# Reading an Interface: One Minibinder, One Target, One Change at a Time

The target is an Up-regulated in Daf-2 domain-containing protein from Pseudomonadota; the stretch used here may be one domain of it. The binder is a minibinder of 72 residues. Structures and outcomes alike are computed: each verdict on binding comes from a score given to a predicted interface, and nothing has been measured.

Target sequence: MIDKGKYIEDVNDEVTEFITTHTGHVSFKNGWGEDISSLTVRHRRSNDPGEEEIKAVYNIPSGKEIKVMDFTYETGAGSSFDYWWIKFITNSGKEYQIKDNFYCSVSSSDDGNVKLRVDGADKKLYVTFSHSSSCQVSISSS

Starting binder sequence: QSDREIKQADPERHLFLQRAIEFVRAADTDRRELRRLIAETRRLIRQARNEEQRENAEFVLRLLERHQRVLQ

Predicted structure:
Amino acid sequence: MIDKGKYIEDVNDEVTEFITTHTGHVSFKNGWGEDISSLTVRHRRSNDPGEEEIKAVYNIPSGKEIKVMDFTYETGAGSSFDYWWIKFITNSGKEYQIKDNFYCSVSSSDDGNVKLRVDGADKKLYVTFSHSSSCQVSISSS
Amino acid sequence: QSDREIKQADPERHLFLQRAIEFVRAADTDRRELRRLIAETRRLIRQARNEEQRENAEFVLRLLERHQRVLQ
């Protein structure tokens, strides 16, 4: 008879050891074509309640790149996903956002720097990593 | 195939692998389901588009195959 308690403990230890926790850094570049009066950036590890990273930054001139926040992400088969959301208001008072919980995961090969850029000509948010493939998502007025 | 397409498919792959891990963690004894999980995980290894996808699926396959031996 197999000791179920020990077997499950060994499985849990293996899964935990395969998951790696990292600290990431978010930057934002204003390519919208207007000055931004406020920007909110949110990161979530899946839909895990209670601990998301969210930061508001103000007064971002056109063309400016700024540091936004640090965040925590995981890699490995049992790891959480990375989901993003942004909202920004231009100096003209118009409000823009992406869809809620946009999936774009950081890979184990990345250095943890996540570069966000909004592009006013494309009406898109671009998410760029040091190594893995980029993501993009449409921006809509709200 | 664009990077956007590959990234957008990633949640479904990742959710499947999480379900397979939970099957093992629950000590589930359903041999038919286990065979299905193994076959699907092998398919994910063959279809991996990068090293991370392959390594994740290979890890899960090792868990499933060990579980299969445990059930025998």

In the starting model, two binder helices meet the target. Helix 1 begins near the target's Ser132–Gln136 strand, where Asp3, Arg4 and Lys7 sit. It then passes the loop residues Tyr103, Ser79 and Phe81, and ends beside the target's own helix at Asn12 and Val15, with Ile21, Val24 and Arg25. Helix 3 runs from Glu52, at the target's Ser107, past Asn56 and Phe59 to Arg66, His67 and Val70, near Glu14 and Tyr7. The site is therefore mixed: serine-rich loops, a few aromatic rings, and a helix with both greasy and charged faces.

Each variant below is compared with the template, the best design so far. A variant predicted to bind better becomes the new template; otherwise the template stays.

## 1. D3N/R4F/L63Y

Problem: Two substitutions fall at the start of helix 1, D3N and R4F, and one in helix 3, L63Y. Would you expect D3N/R4F/L63Y to loosen this binder's hold on the target?

Solution: Yes, the hold is predicted to loosen greatly, and the template stays. In the template, Asp3 lies against the target's Ser133, Arg4 hydrogen-bonds to Gln136, and Leu63 makes only slight contact with Glu14 and Val15. The variant has no confidently predicted placement on the target, so there are no new contacts to read. Phe4 cannot replace arginine's hydrogen bond, which may matter, but three changes arrive together and none can be singled out.

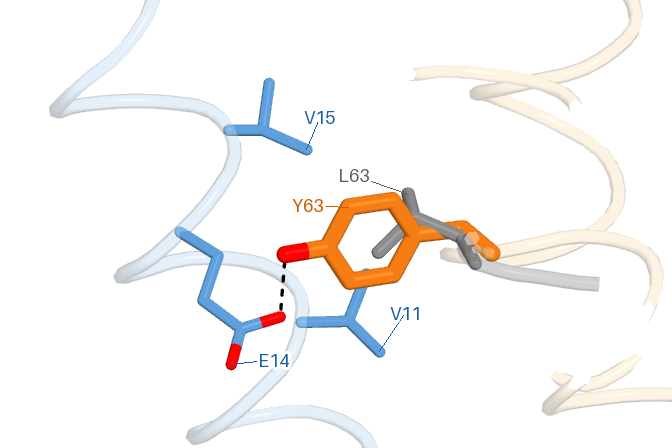
Close-up of L63Y with the target's Val11, Glu14 and Val15; the old side chain is gray, the new one orange and the target's residues blue. Each close-up shows one of several predicted models, with close polar atoms joined by dashes; some don't hold up in repeat predictions, and the text doesn't count them.

## 2. E52N

Problem: Glu52 sits near the start of helix 3. E52N trades its acid for a shorter, uncharged amide. Is binding to the target worse or better with E52N?

Solution: Worse, by prediction, so the template is kept. Glu52 hydrogen-bonds to the target's Ser107 and rests against it; Asn52 hydrogen-bonds to Ser108 instead. Elsewhere, Arg4 loses its packing against Gln136. A hydrogen bond survives, so the count of bonds is not the issue; the shorter, neutral side chain may simply suit this serine loop less well.

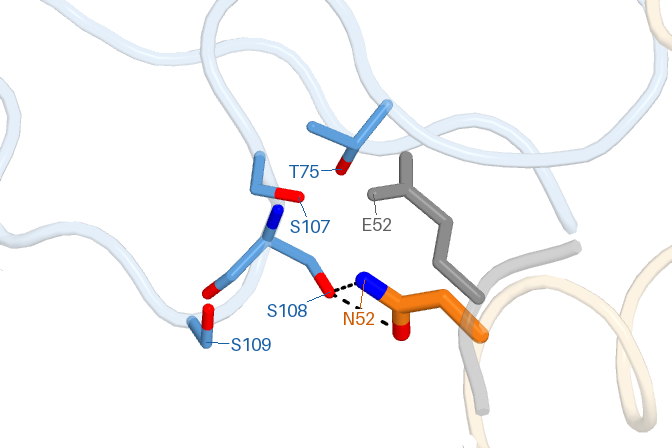
Close-up of E52N with the target's Thr75, Ser107, Ser108 and Ser109.

## 3. K7Q/Q18M

Problem: Both substitutions lie in helix 1. K7Q removes a positive charge, and Q18M replaces a polar side chain with a greasy one. Evaluate K7Q/Q18M: better binder, worse binder, or equivalent?

Solution: Better binder, according to the prediction, and both changes enter the template. The contacts do not explain it. Lys7 hydrogen-bonds to the target's Ser132 and the backbone of Ser105, and lies against Phe129, Ser133 and Cys135; Gln7 keeps only a contact with Phe102. Gln18 hydrogen-bonds to the backbone of Ser79, while Met18 sits against Gly78. The gain belongs to the pair until one change is tested alone.

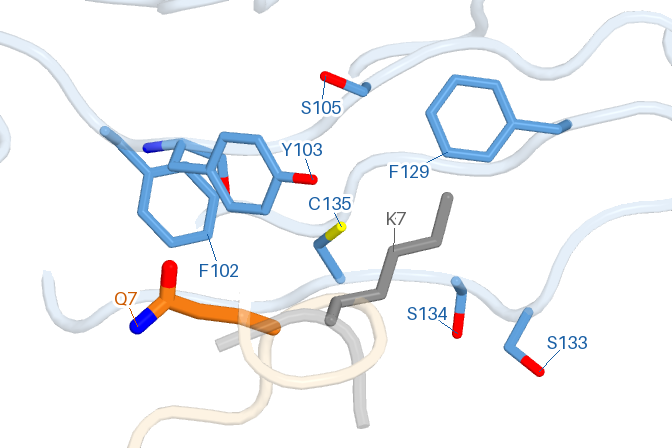
Close-up of K7Q with the target's Phe102, Tyr103, Ser105, Phe129, Ser133, Ser134 and Cys135.

## 4. P11R

Problem: Pro11 lies in helix 1. P11R puts a long, positively charged side chain in its place. Does P11R make the binder–target association less stable?

Solution: No, the association is predicted to become more stable, and Arg11 joins the template. Both residues lie against the target's Tyr103, and arginine's longer side chain may cover that ring better. Nearby, Asp3 regains Ser133 and hydrogen-bonds to the backbone of Ser134, while Gln7 hydrogen-bonds to the backbone of Ser133. The one loss is Ala27's contact with Ile8.

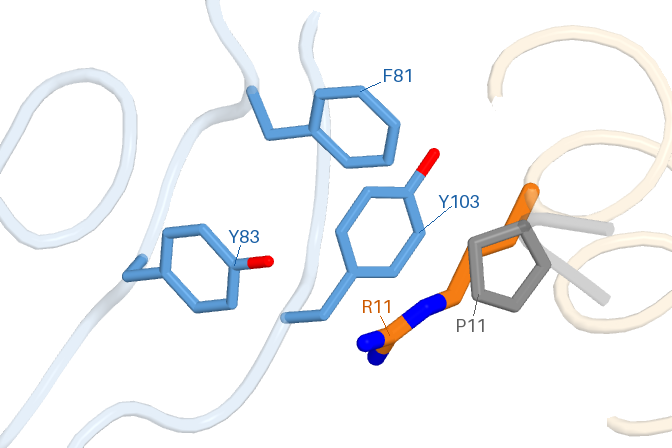
Close-up of P11R with the target's Phe81, Tyr83 and Tyr103.

## 5. R25Y/E55S/F59Y

Problem: R25Y falls near the end of helix 1; E55S and F59Y fall in helix 3. Predict the consequence of R25Y/E55S/F59Y for target engagement.

Solution: Probably much weaker engagement, so the template stands. In it, Arg25 hydrogen-bonds to the target's Asn12 and lies on Val15, Glu55 lightly meets Phe18, and Phe59 fills in against Glu14, Val15 and Phe18. The variant is modelled in a different pose: Tyr25 meets Ser37, Ile89, Asn91 and Gly93, Tyr59 hydrogen-bonds to Ser37 and touches the target's Tyr58 and Asn59, and Ser55 finds no lasting partner. The original contacts are lost together, and the blame cannot be divided.

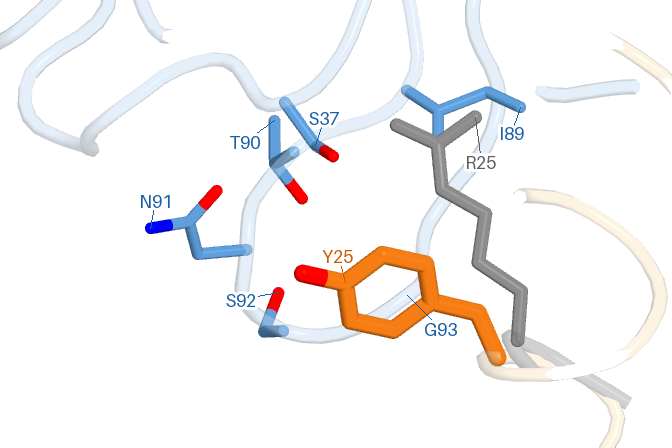
Close-up of R25Y, with the old binder laid onto the new pose, and the target's Ser37, Ile89, Thr90, Asn91, Ser92 and Gly93.

## 6. R66F

Problem: Arg66 sits toward the end of helix 3. R66F replaces its positive charge with an aromatic ring. Would you expect R66F to loosen this binder's hold on the target?

Solution: Yes, it is expected to loosen, and Arg66 remains in the template. Arg66 forms a salt bridge with the target's Glu14. Phe66 lies against Tyr7 instead, and Ala27 and Glu52 pick up contacts with Tyr7 and Ser107. Those additions do not make up the difference, perhaps because Glu14 is left without its opposite charge.

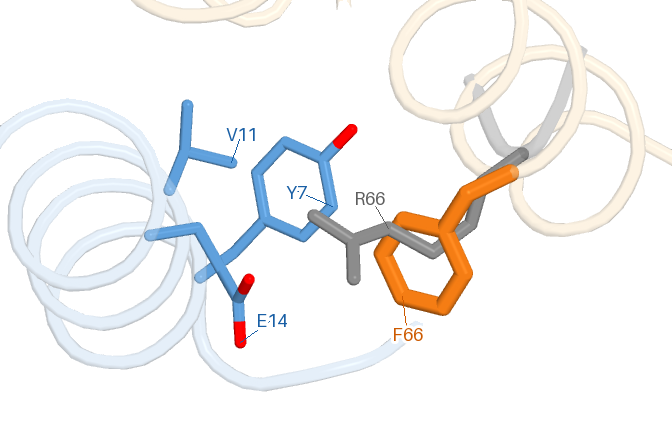
Close-up of R66F with the target's Tyr7, Val11 and Glu14.

## 7. D3H/I6Q/N56Y

Problem: D3H and I6Q alter the start of helix 1, and N56Y places a large ring in helix 3. Is binding to the target worse or better with D3H/I6Q/N56Y?

Solution: Much worse, the model predicts, and the template is unchanged. There, Asp3 hydrogen-bonds to Ser134 through both its side chain and its backbone, Ile6 lies against Ser133, and Asn56 hydrogen-bonds to the backbone of Ala77 while resting on Gly76 and Ala77. With all three replaced, the binder's position can no longer be predicted with confidence. Tyrosine may be too large beside such small residues, but the trial does not isolate it.

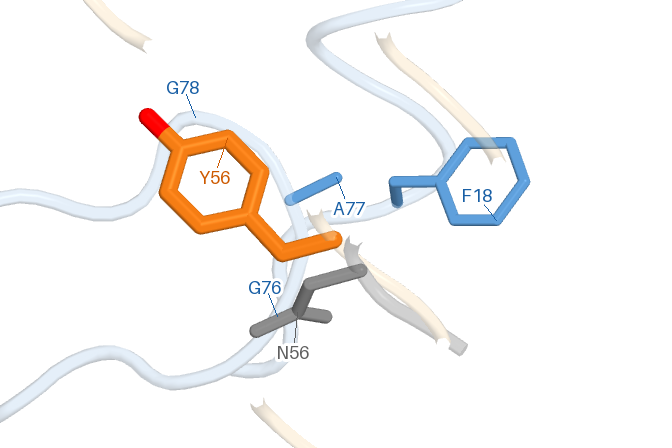
Close-up of N56Y with the target's Phe18, Gly76, Ala77 and Gly78.

## 8. E52L

Problem: Position 52 in helix 3 returns, this time with a greasy side chain: E52L. Evaluate E52L: better binder, worse binder, or equivalent?

Solution: Worse binder, by a large predicted margin; Glu52 stays in the template. Glu52 hydrogen-bonds to the side chain and backbone of the target's Ser108. Leu52 instead touches Thr75, Phe81, Ser105 and Ser107, and at the start of helix 1 Asp3 and Ile6 lose their contacts with Ser133. The likely reason is polarity: leucine's side chain cannot hydrogen-bond to these serines.

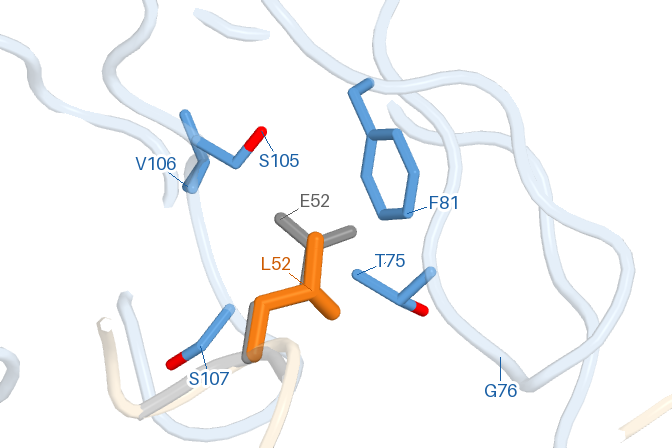
Close-up of E52L, with the old binder laid onto the new pose, and the target's Thr75, Gly76, Phe81, Ser105, Val106 and Ser107.

## 9. Q7K/V24E/E55F

Problem: Q7K and V24E change helix 1, one adding a positive charge and the other a negative one. E55F adds a ring to helix 3. Does Q7K/V24E/E55F make the binder–target association less stable?

Solution: Yes, the association is predicted to become far less stable, and the template carries on. In it, Gln7 hydrogen-bonds to the backbone of Ser133 and touches Cys135, Val24 lies on Tyr7 and Val11, and Glu55 only grazes Phe18. The variant yields no trustworthy placement. A charge beside Val11 is a plausible problem, though the trial cannot separate it from the other two changes.

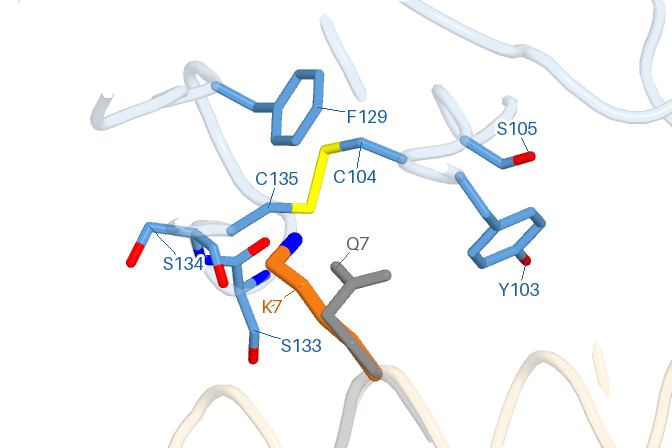
Close-up of Q7K, with the variant laid onto the earlier design's pose, and the target's Tyr103, Cys104, Ser105, Phe129, Ser133, Ser134 and Cys135.

## 10. E55D

Problem: Glu55 is in helix 3. E55D shortens the side chain but keeps its negative charge. Predict the consequence of E55D for target engagement.

Solution: Probably no change in engagement, so the template keeps Glu55. Either acid makes only faint contact with the target's Phe18. Phe59 gains a contact with Ala77, and Ile6 loses one with Ser133. A residue that does so little at the interface probably has little to lose.

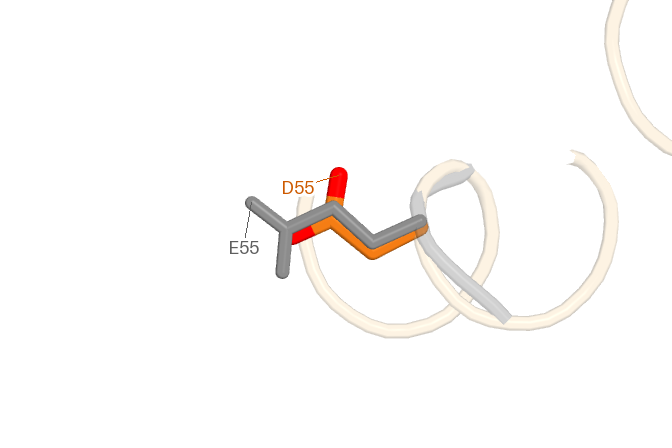
Close-up of E55D, where no target residue is close enough to be drawn.

## 11. V24F

Problem: Val24 lies near the end of helix 1. V24F keeps the position greasy but makes it much bulkier. Would you expect V24F to loosen this binder's hold on the target?

Solution: Yes, and the predicted loosening is large; valine remains in the template. Val24 rests on the target's Tyr7 and Val11, whereas Phe24 keeps only Val11. Arg25 also loses Val15 and Ala27 loses Lys4, while Phe59 gains Ala77. The ring may be too big for the space valine fills.

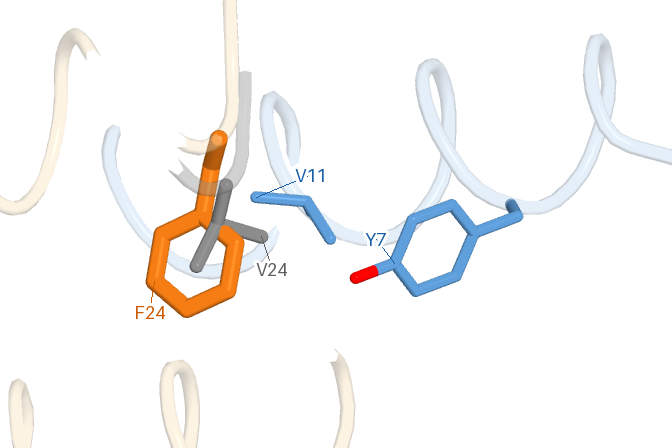
Close-up of V24F with the target's Tyr7 and Val11.

## 12. Q7K

Problem: Q7K now comes alone, restoring the starting lysine in helix 1. Is binding to the target worse or better with Q7K?

Solution: Better, by prediction, and Lys7 returns to the template. Gln7 hydrogen-bonds to the backbone of Ser133 and touches Cys135. Lys7 keeps both and adds hydrogen bonds to Ser132 and the backbone of Ser105. Arg11 also reaches Phe81 and His14 reaches Ala77, while Arg25 loses Val15. A long, charged side chain plausibly suits this polar patch. The result also hints that K7Q was not the helpful half of the earlier pair, although Arg11 has joined the design since then.

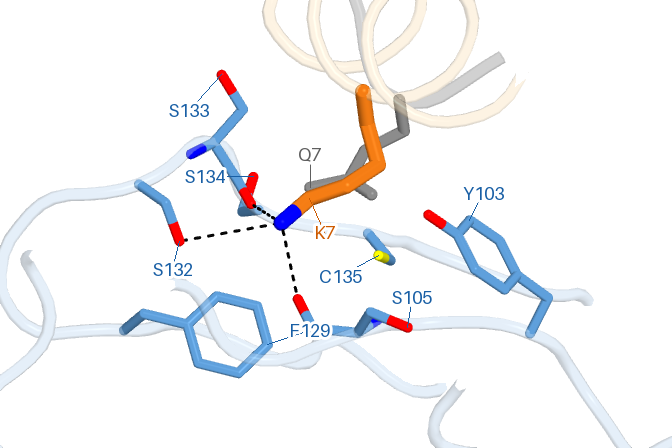
Close-up of Q7K with the target's Tyr103, Ser105, Phe129, Ser132, Ser133, Ser134 and Cys135.

## 13. R11N/L63V

Problem: R11N shortens a helix 1 side chain and removes its charge; L63V trims a greasy one in helix 3. Evaluate R11N/L63V: better binder, worse binder, or equivalent?

Solution: Worse binder, with a large predicted drop, so the template is retained. Arg11 lies firmly on the target's Phe81 and Tyr103; Asn11 only brushes them and Ser105. Residue 63 is marginal before and after. Asp3 loses its hydrogen bond to the backbone of Ser134 and His67 loses its packing on Tyr7, despite gains at His14, Arg25 and Arg66. Asparagine's shorter reach may contribute, but the two changes are not separated.

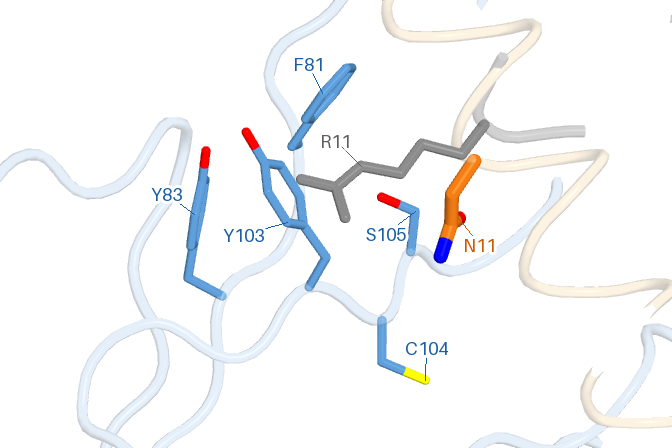
Close-up of R11N with the target's Phe81, Tyr83, Tyr103, Cys104 and Ser105.

## 14. V24K

Problem: V24K puts a positive charge where helix 1 has valine. Does V24K make the binder–target association less stable?

Solution: Yes, much less stable in the prediction, and Val24 stays in the template. Valine's contacts with the target's Tyr7 and Val11 have no counterpart to compare, because the variant's position on the target is not confidently predicted. This substitution stands alone, so the result does belong to position 24. A charged side chain is probably a poor match for Val11.

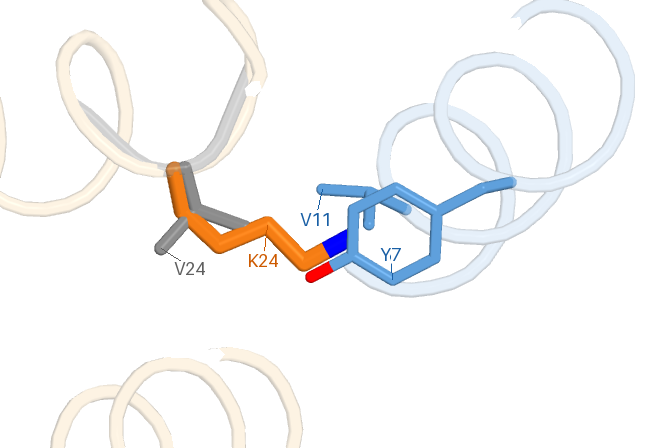
Close-up of V24K, with the variant laid onto the earlier design's pose, and the target's Tyr7 and Val11.

## 15. R4E

Problem: R4E reverses the charge near the start of helix 1. Predict the consequence of R4E for target engagement.

Solution: Probably no change in engagement; the template keeps Arg4. In this template Arg4 has no lasting contact with the target, and Glu4 manages only a light one with Ser134. With so little contact either way, even a reversed charge seems to matter little.

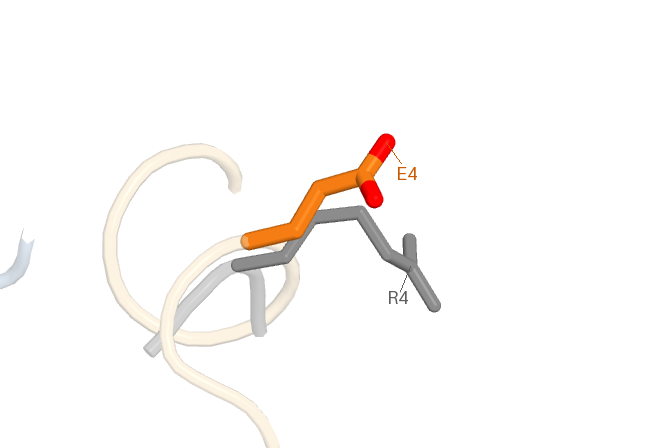
Close-up of R4E, where no target residue is close enough to be drawn.

## 16. L15E

Problem: Leu15 sits midway along helix 1. L15E exchanges a greasy side chain for an acidic one. Would you expect L15E to loosen this binder's hold on the target?

Solution: No, the hold is predicted to be about the same, and the template keeps Leu15. Both side chains lie against the target's Phe81, and Met18 gains a contact with Gly78. Glutamate's carbon chain can probably still cover part of the ring.

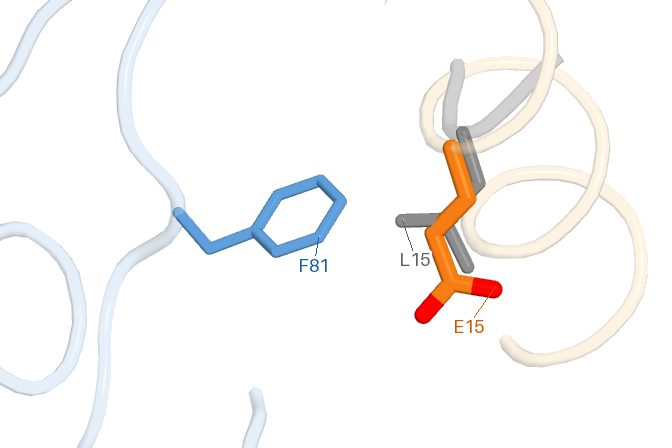
Close-up of L15E with the target's Phe81.

## 17. R4E/M18H/A27G

Problem: R4E returns with two companions: M18H, in helix 1, and A27G, in the loop after it. Is binding to the target worse or better with R4E/M18H/A27G?

Solution: Better, the prediction says, and all three enter the template. Met18 only skims Gly78, Ser79 and Phe81; His18 settles on Gly78 and Phe81 and hydrogen-bonds to the backbone of Ser79. Glu4 barely meets Gln136, and Gly27 trades Ala27's contact with Lys4 for a faint one with Ile8. His14 gains a hydrogen bond to Ser79, though Arg11 loses Phe81 and Val24 loses Tyr7. Histidine, both aromatic and polar, plausibly suits this spot. R4E alone changed nothing, but M18H and A27G are not separated.

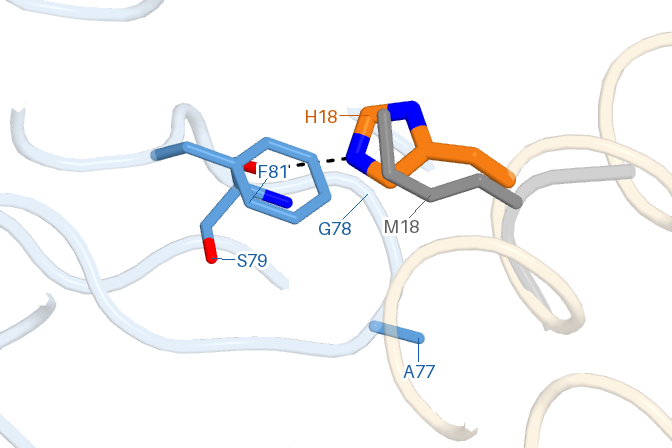
Close-up of M18H with the target's Ala77, Gly78, Ser79 and Phe81.

## 18. K7Q/L15D

Problem: Both substitutions are in helix 1: K7Q removes a positive charge and L15D adds a negative one. Evaluate K7Q/L15D: better binder, worse binder, or equivalent?

Solution: Worse binder, by prediction, and the template is unchanged. Gln7 keeps its hydrogen bond to the backbone of Ser133 but loses those to Ser132 and the backbone of Ser105. Asp15 still lies on Phe81, as Leu15 does. The lost hydrogen bonds make K7Q the likelier culprit, though a share for L15D cannot be excluded.

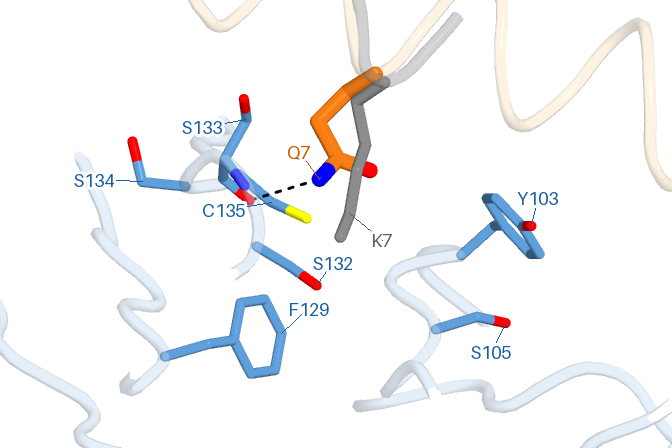
Close-up of K7Q with the target's Tyr103, Ser105, Phe129, Ser132, Ser133, Ser134 and Cys135.

## 19. D3R/L15R/R66I

Problem: D3R and L15R add positive charge to helix 1, while R66I removes it from helix 3. Does D3R/L15R/R66I make the binder–target association less stable?

Solution: Yes, far less stable by prediction, so the template stands. Asp3 hydrogen-bonds to Ser134 and its backbone; Arg3 has no lasting contact. Ile66 only grazes Tyr7 and gives up the salt bridge with Glu14. Arg15 keeps Phe81 and adds Tyr103, yet Lys7 loses its hydrogen bonds to Ser132 and the backbone of Ser105. Lost charge pairing at 66 is a likely factor, but the three effects are not separated.

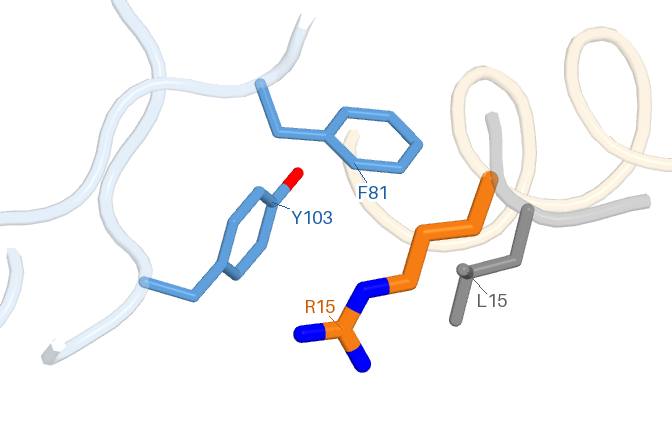
Close-up of L15R with the target's Phe81 and Tyr103.

## The final design

The best design overall is the template set by R4E/M18H/A27G. It differs from the start by R4E, P11R, Q18H and A27G, and is predicted to bind far better.

Final binder sequence: QSDEEIKQADRERHLFLHRAIEFVRAGDTDRRELRRLIAETRRLIRQARNEEQRENAEFVLRLLERHQRVLQ

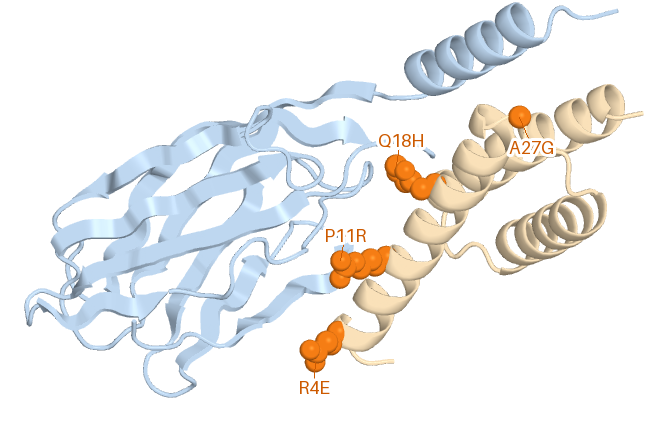
The whole final complex, with the target pale blue, the binder pale orange, and the side chains that differ from the start shown as orange spheres.

## What this target wants from a binder

The predictions favor a polar start to helix 1. Lys7 serves the Ser105 and Ser132–Cys135 patch better than glutamine when tested alone. Asp3 makes good contacts with Ser133 and Ser134, but it was replaced only alongside other residues, so its own value is unproven.

Midway along helix 1, they favor a long arginine over proline at 11, beside Tyr103. Histidine at 18 looks promising near Gly78, Ser79 and Phe81, though its gain came in company. Position 15 tolerates glutamate as well as leucine.

Toward the end of that helix, position 24 wants a small greasy side chain against Val11: phenylalanine and lysine each cost a great deal alone.

On helix 3, the predictions favor glutamate at 52 for the serine loop, over asparagine and especially leucine, and arginine at 66 to pair with Glu14. Asn56 and Phe59 fit well in the model, but were never tested alone. Position 55 matters little when glutamate becomes aspartate.

What to avoid, then, is a greasy side chain facing the serines, a charge or excess bulk beside Val11, and the loss of Glu14's positive partner. New contacts elsewhere did not make up for these in the predictions.